Designing a minibinder against the bacterial protein PhnB

A tyrosine sits in a loop of PhnB, a putative glyoxalase superfamily protein from bacteria, with a proline beside it. Together with nearby strands that carry methionines, a histidine and an arginine, it forms the site for a 93-residue minibinder.

The target sequence: MTEARPNIFPALRYTDGPAAVAFLQAMLGFVPRMVMSDAEGAIAHAEMTFGPGLIMLASATPADPANPWGTAAMGLYVRVEDIEAHHARALAAGADIVMPLQDTPYGSREYSLRDPGGHLWSFGTYDPLAAEPAGAG

The starting binder: RIYPFDLILPYEASEELLEAAKRFALEENIILRVRTPSGTHVFSKQGVTEEEFEKLAGVPVITIVDDSLTPAELIAELRKAVRLFMYQEERKQ

Modelled complex:
Amino acid sequence: MTEARPNIFPALRYTDGPAAVAFLQAMLGFVPRMVMSDAEGAIAHAEMTFGPGLIMLASATPADPANPWGTAAMGLYVRVEDIEAHHARALAAGADIVMPLQDTPYGSREYSLRDPGGHLWSFGTYDPLAAEPAGAG
Amino acid sequence: RIYPFDLILPYEASEELLEAAKRFALEENIILRVRTPSGTHVFSKQGVTEEEFEKLAGVPVITIVDDSLTPAELIAELRKAVRLFMYQEERKQ
């Protein structure tokens, strides 16, 4: 039986990632599910839950045309079933693809676009709410 | 390159979890330290000791707070974190 669950997740960037995690947890009641810090203590990636919802966040990085996500204060990640069809539809509509469709080492296939309002979107097969990956052996 | 990771669990790890973490570290060819309230464990193909691990600089830290995960679920979360980090490092060049 397939059960519906959230598939759209905010992706936030903070100048001070550790302070944001502390604020979300202590003041807003979010629960850290996973927090990964880099060598300098910045948040490389964090996932925090509130009830059935989940947000993604990381520390902001310096402006870099090759990495539009590093300065994007807010964007969205969407888990999609048929990433190939979704990507083809976006291309046919003339979407501004800023990260090409590609496989990731963690078993996702993803691409990113910028919408006409300037917001970043990432679409992928990675499901942050999956309890057990099918291929975990 | 062989990446080191420091896994922090704010709860005790079962033997099953420690065996799964060891297997994961060997499969991914990473150096993985698992820290719990009662102690630490270091897993790697290279046989890196805890003393040697302490001398490593710039080690990413992964904290998994959810104490309700089965060993398989926890390793799945760990795999996601490790793979996302490696992916992000490749993009930095």

Each candidate makes a single replacement in the parent, meaning the best design so far. All structures and effects described here come from computation, and none was measured in an experiment. The starting binder has no reliably predicted position on the target, so its contacts are unknown.

Glu90Trp, in the binder's third helix, ranks about the same as the parent. Trading a charged side chain for a large aromatic one leaves the binder's placement uncertain, and Glu90 stays.

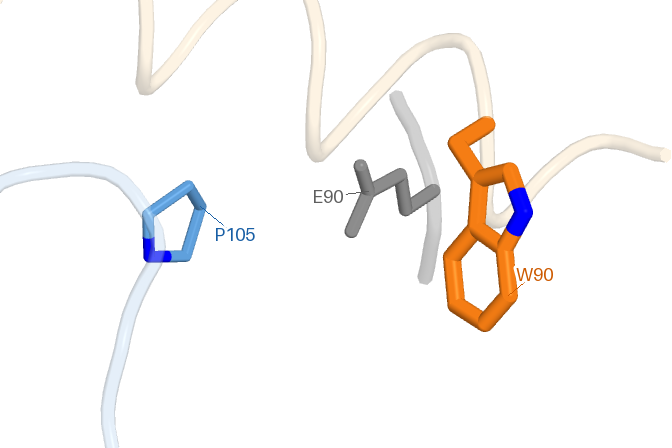
Binder replacement Glu90Trp near target Pro105, with the old side chain in gray, the new one in orange and target residues in blue. These views use one predicted model apiece and draw its polar contacts as dashes; the description keeps to bonds found in a majority of the models.

In the binder's third strand, His41Leu leaves predicted binding essentially unchanged. Leucine is more hydrophobic than histidine, but neither version yields a dependable model of the complex, so the histidine remains.

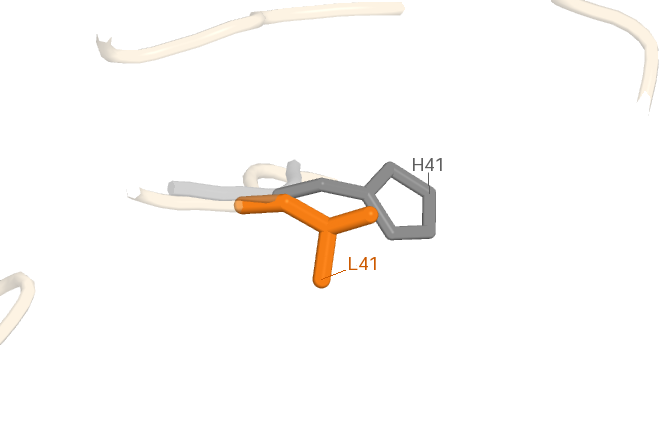
Binder replacement His41Leu, with no target residue close enough to draw.

Leu84Phe, back in the third helix, is computed to be neutral. The new ring is modelled against target His45 and Tyr106, whereas the leucine could not be placed with confidence. A plausible contact does not by itself raise the ranking, and Leu84 is kept.

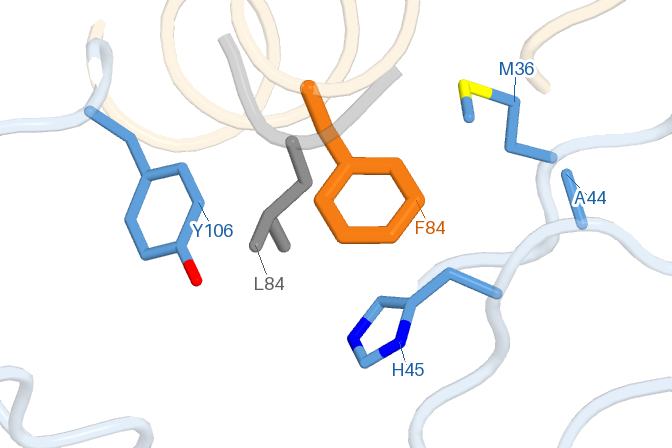
Binder replacement Leu84Phe with target Met36, Ala44, His45 and Tyr106.

With Lys80Asp, a turn earlier on that helix, the candidate is predicted to bind more weakly and is dropped. Neither version has a trustworthy placement, so contacts cannot explain the loss. Aspartate is short, reverses the charge and tends to destabilize the middle of a helix, any of which might contribute.

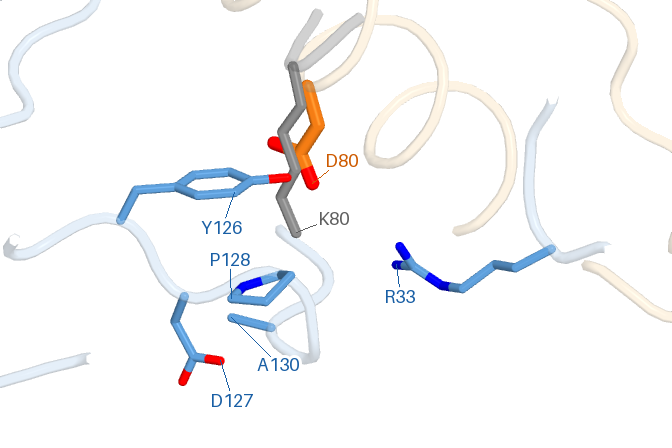
Binder replacement Lys80Asp with target Arg33, Tyr126, Asp127, Pro128 and Ala130.

Tyr87Trp, also in the third helix, ranks level with the parent. The tryptophan rests on target Pro105, while the original tyrosine has no reliable contacts to compare. Aromatic rings often stack well on proline, but the larger ring brings no computed advantage and is not adopted.

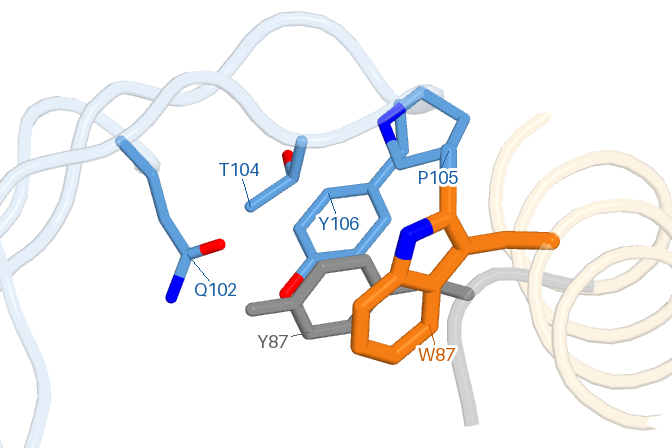
Binder replacement Tyr87Trp with target Gln102, Thr104, Pro105 and Tyr106.

Predicted binding hardly moves with Ala76Ser, nearer the start of the same helix. The replacement adds a hydroxyl to a small side chain, and the binder's position remains unresolved. The parent keeps its alanine.

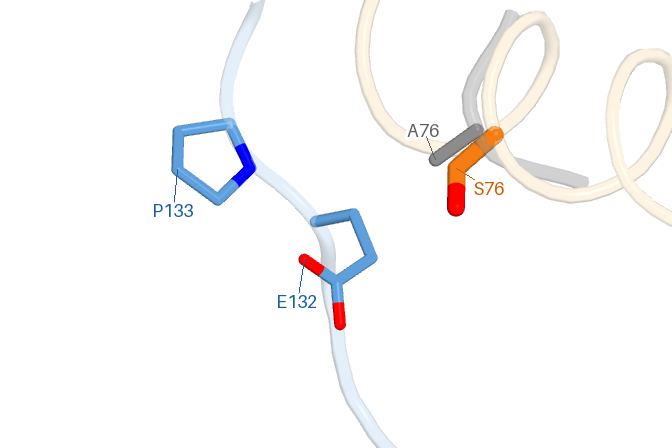
Binder replacement Ala76Ser with target Glu132 and Pro133.

Tyr87Phe makes no appreciable difference to the ranking. Removing the hydroxyl from this helix residue leaves the arrangement of the two proteins in doubt, and the starting design is still the parent.

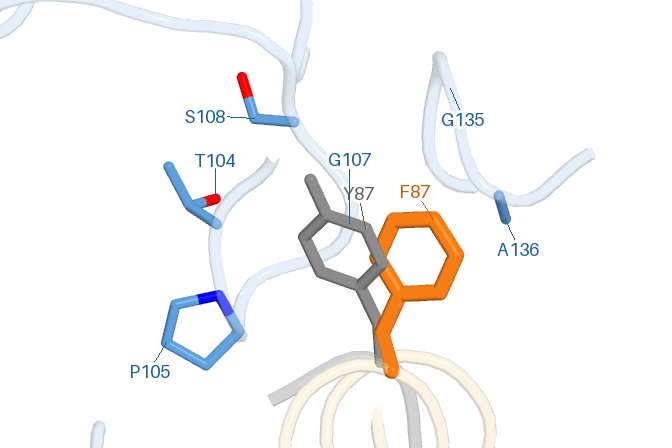
Binder replacement Tyr87Phe, with the old binder laid onto the new pose, near target Thr104, Pro105, Gly107 and Ser108.

The Lys80Tyr candidate is predicted to bind far more tightly and becomes the parent. With lysine here the binder had no settled position, but the tyrosine nestles against target His45, Tyr106 and Tyr126. A likely reading is that these target rings suit a broad, flat partner better than a flexible charged chain, giving the third helix an anchor. That also fits the poorer result for aspartate, which is charged and offers little surface for packing.

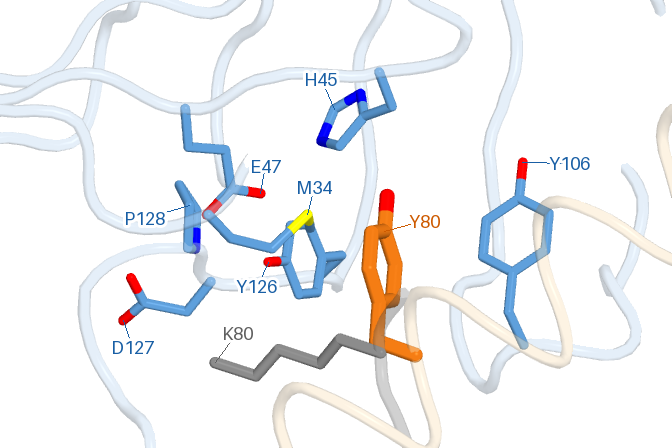
Binder replacement Lys80Tyr with target Met34, His45, Glu47, Tyr106 and Tyr126.

Ile62Phe, in the binder's fourth strand, ranks far worse than this new parent and is discarded. Isoleucine lies against target Met34 and Met36, and so does phenylalanine, so the contact partners do not explain the drop. Shape may matter: isoleucine branches close to the backbone, which suits a strand, while a rigid ring could be too bulky for the space beside the methionines.

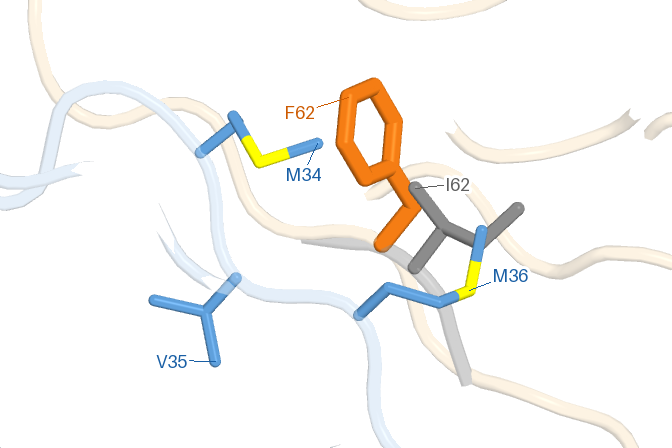
Binder replacement Ile62Phe with target Met34, Val35 and Met36.

On the third helix, Arg83Glu is computed to be strongly unfavorable. The arginine lies along target Pro105 and Tyr106, while the shorter glutamate reaches only Tyr106. Arginine's long stem and flat tip can serve as packing surfaces, so lost reach may be the cause, although the charge reverses at the same time. Arg83 is retained.

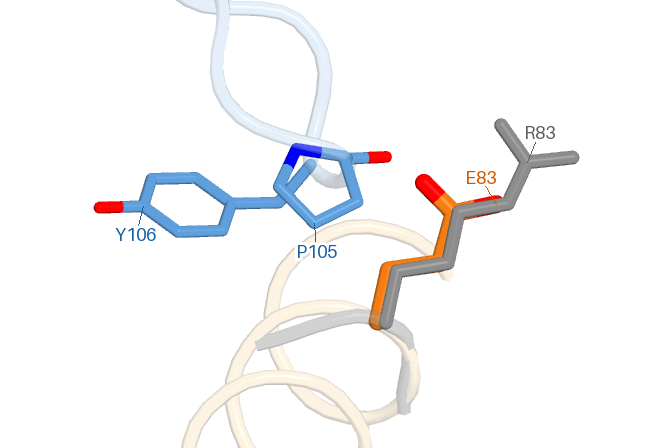
Binder replacement Arg83Glu with target Pro105 and Tyr106.

Predicted binding is much stronger with Val65Tyr, in the loop just after the binder's fourth strand. The valine touches target Pro32 and forms a backbone hydrogen bond with target Arg33. Tyrosine keeps both interactions and also spreads over target Arg33 and Val35. The gain probably comes from covering more of the target strand without disturbing the backbone pairing. Tyr65 joins Tyr80 in the parent.

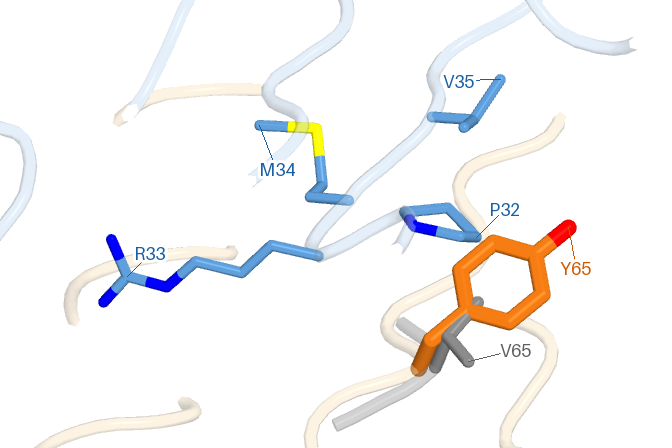
Binder replacement Val65Tyr with target Pro32, Arg33, Met34 and Val35.

With Ile62Tyr, the binder is predicted to bind much more weakly. In the current parent this strand residue contacts target Met36, and the tyrosine does too, but the binder shifts. Binder Tyr65 gains contact with target Met34, binder Phe85 meets target Ala39, and binder Asp66 forms a backbone hydrogen bond with target Arg33. Meanwhile, binder Tyr80 leaves target His45, and binder Glu77 loses its salt bridge to target Arg33, though it also escapes the like charge of target Glu47. Both aromatic replacements at position 62 fare badly, which suggests that a ring fits poorly here, whatever contacts appear elsewhere. Ile62 stays.

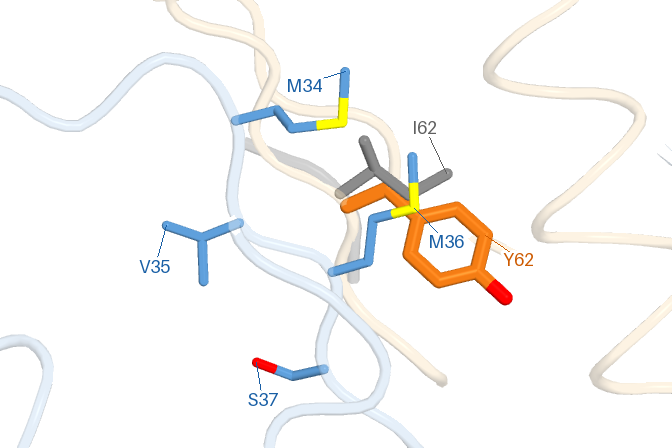
Binder replacement Ile62Tyr with target Met34, Val35, Met36 and Ser37.

Pro60Ala, early in the fourth strand, ranks better and is carried forward. Both residues only graze target Ser37 and Asp38, and binder Asp66 actually loses a salt bridge to target Arg33, so the contacts do not account for the gain. Proline restricts the backbone and lacks an amide hydrogen, and alanine may let the strand settle more comfortably beside the target.

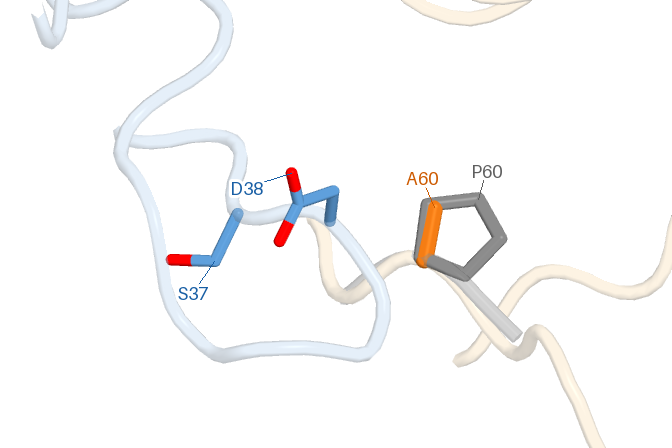
Binder replacement Pro60Ala with target Ser37 and Asp38.

Further along that strand, Thr63Glu is computed to be neither favorable nor unfavorable. Threonine and glutamate make the same backbone hydrogen bond with target Val35. That bond uses no side-chain atoms, which may be why a new charge is tolerated. The parent keeps Thr63.

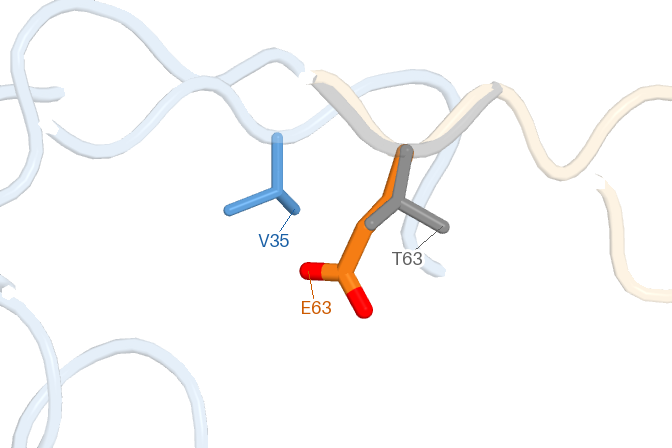
Binder replacement Thr63Glu with target Val35.

The Val61Leu candidate is predicted to bind about as tightly as the parent and is set aside. This strand position pairs with the backbone of target Ser37 before and after, and the longer side chain finds no new partner.

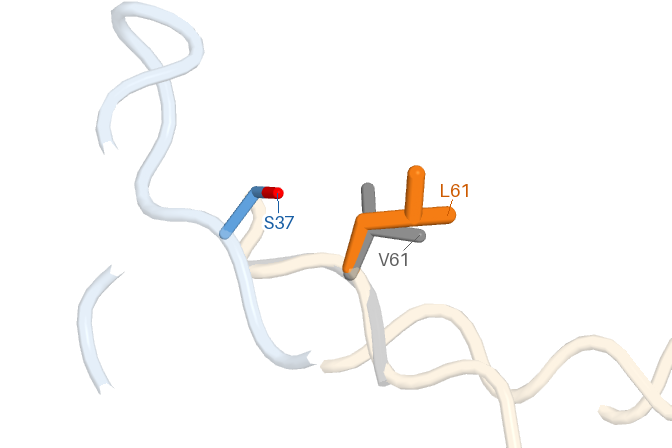
Binder replacement Val61Leu with target Ser37.

Phe85Tyr, in the third helix, leaves the ranking much as it was. Either ring sits against target Met36 and Asp38, and the added hydroxyl makes no modelled hydrogen bond to the target. The shared ring seems to supply the contact, and Phe85 remains.

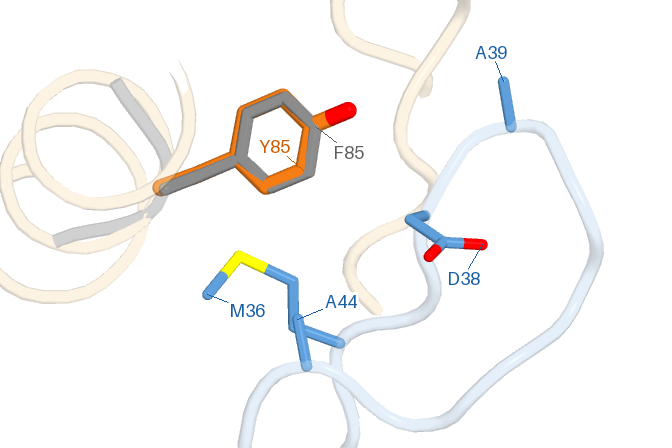
Binder replacement Phe85Tyr with target Met36, Asp38, Ala39 and Ala44.

Val61Thr has little effect on predicted binding, so Val61 stays. Threonine resembles valine in shape but is more polar, and it preserves the backbone hydrogen bond to target Ser37. Taken with the leucine result, this suggests that the position contributes mainly through its backbone.

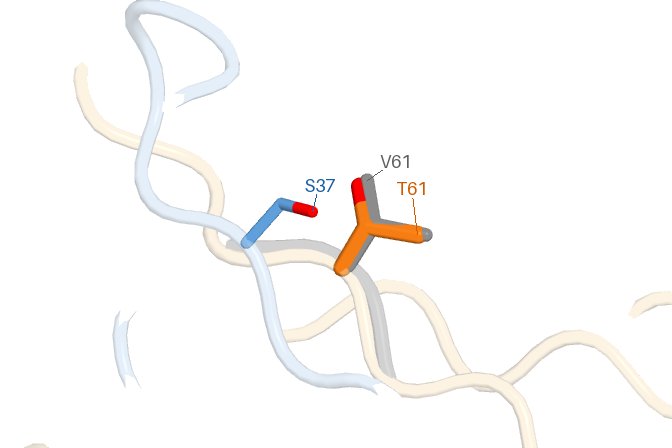
Binder replacement Val61Thr with target Ser37.

Ile64Asp, at the end of the fourth strand, ranks far worse and is rejected. The isoleucine only brushes target Arg33 and Met34. Aspartate keeps just the faint contact with Arg33, and elsewhere binder Glu73 loses touch with target Ala131. These changes seem small for so large a drop. The isoleucine may support the binder's own fold, a role that a charged residue with little preference for strands would fill poorly.

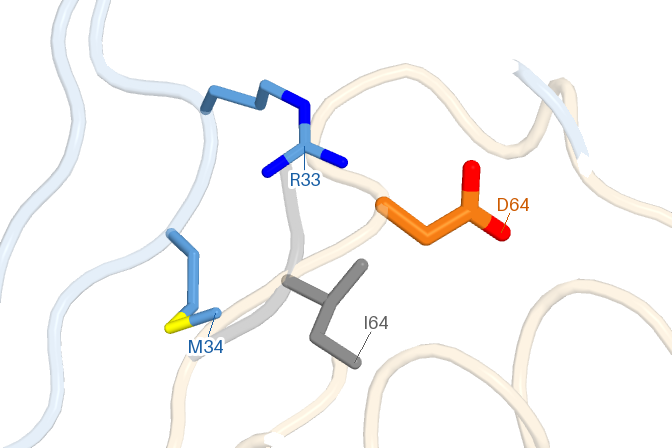
Binder replacement Ile64Asp with target Arg33 and Met34.

The best design overall carries Pro60Ala/Val65Tyr/Lys80Tyr. It ranks far better than the starting binder, and its interface is predicted with confidence.

Its sequence: RIYPFDLILPYEASEELLEAAKRFALEENIILRVRTPSGTHVFSKQGVTEEEFEKLAGVAVITIYDDSLTPAELIAELRYAVRLFMYQEERKQ

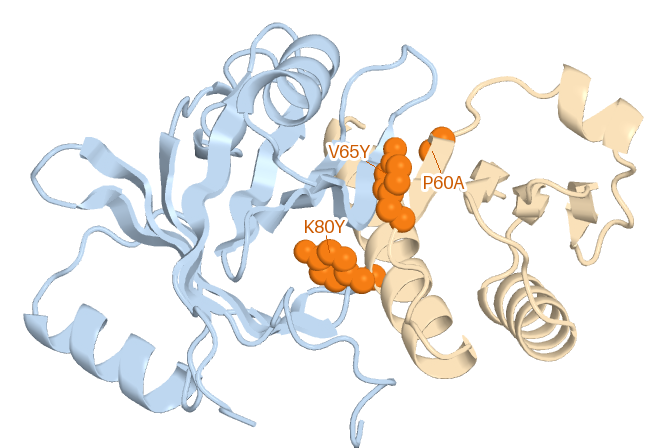
The whole final complex, with the target in pale blue, the binder in pale orange and the side chains that differ from the start as orange spheres.

For this target, the predictions favor a binder that pairs a strand with the target's backbone and lays a helix alongside it. Binder positions 61, 63 and 65 form backbone hydrogen bonds with target Ser37, Val35 and Arg33, respectively. Positions 61 and 63 tolerate the alternatives tried, while 65 does much better with a tyrosine covering target Pro32, Arg33 and Val35. The binder's strand also favors alanine over proline at 60, and a branched hydrophobic residue, isoleucine, both at 64 and at 62, where it meets target Met36.

On the helix, the clearest preference is for tyrosine at binder position 80, which in the best design lies against target Tyr106 and Tyr126. Binder Arg83, Leu84 and Tyr87 also gather around target Tyr106, while binder Ala81 and Phe85 cover target Met36. Polar contacts complete the modelled interface, with a salt bridge from binder Glu77 to target Arg33 and hydrogen bonds from binder Gln88 and Arg91 to the backbones of target Ala44 and Ala66, though no candidate replaces these residues. By these predictions, a binder should avoid aromatic rings at 62, aspartate at 64 or 80, and glutamate in place of the long arginine at 83.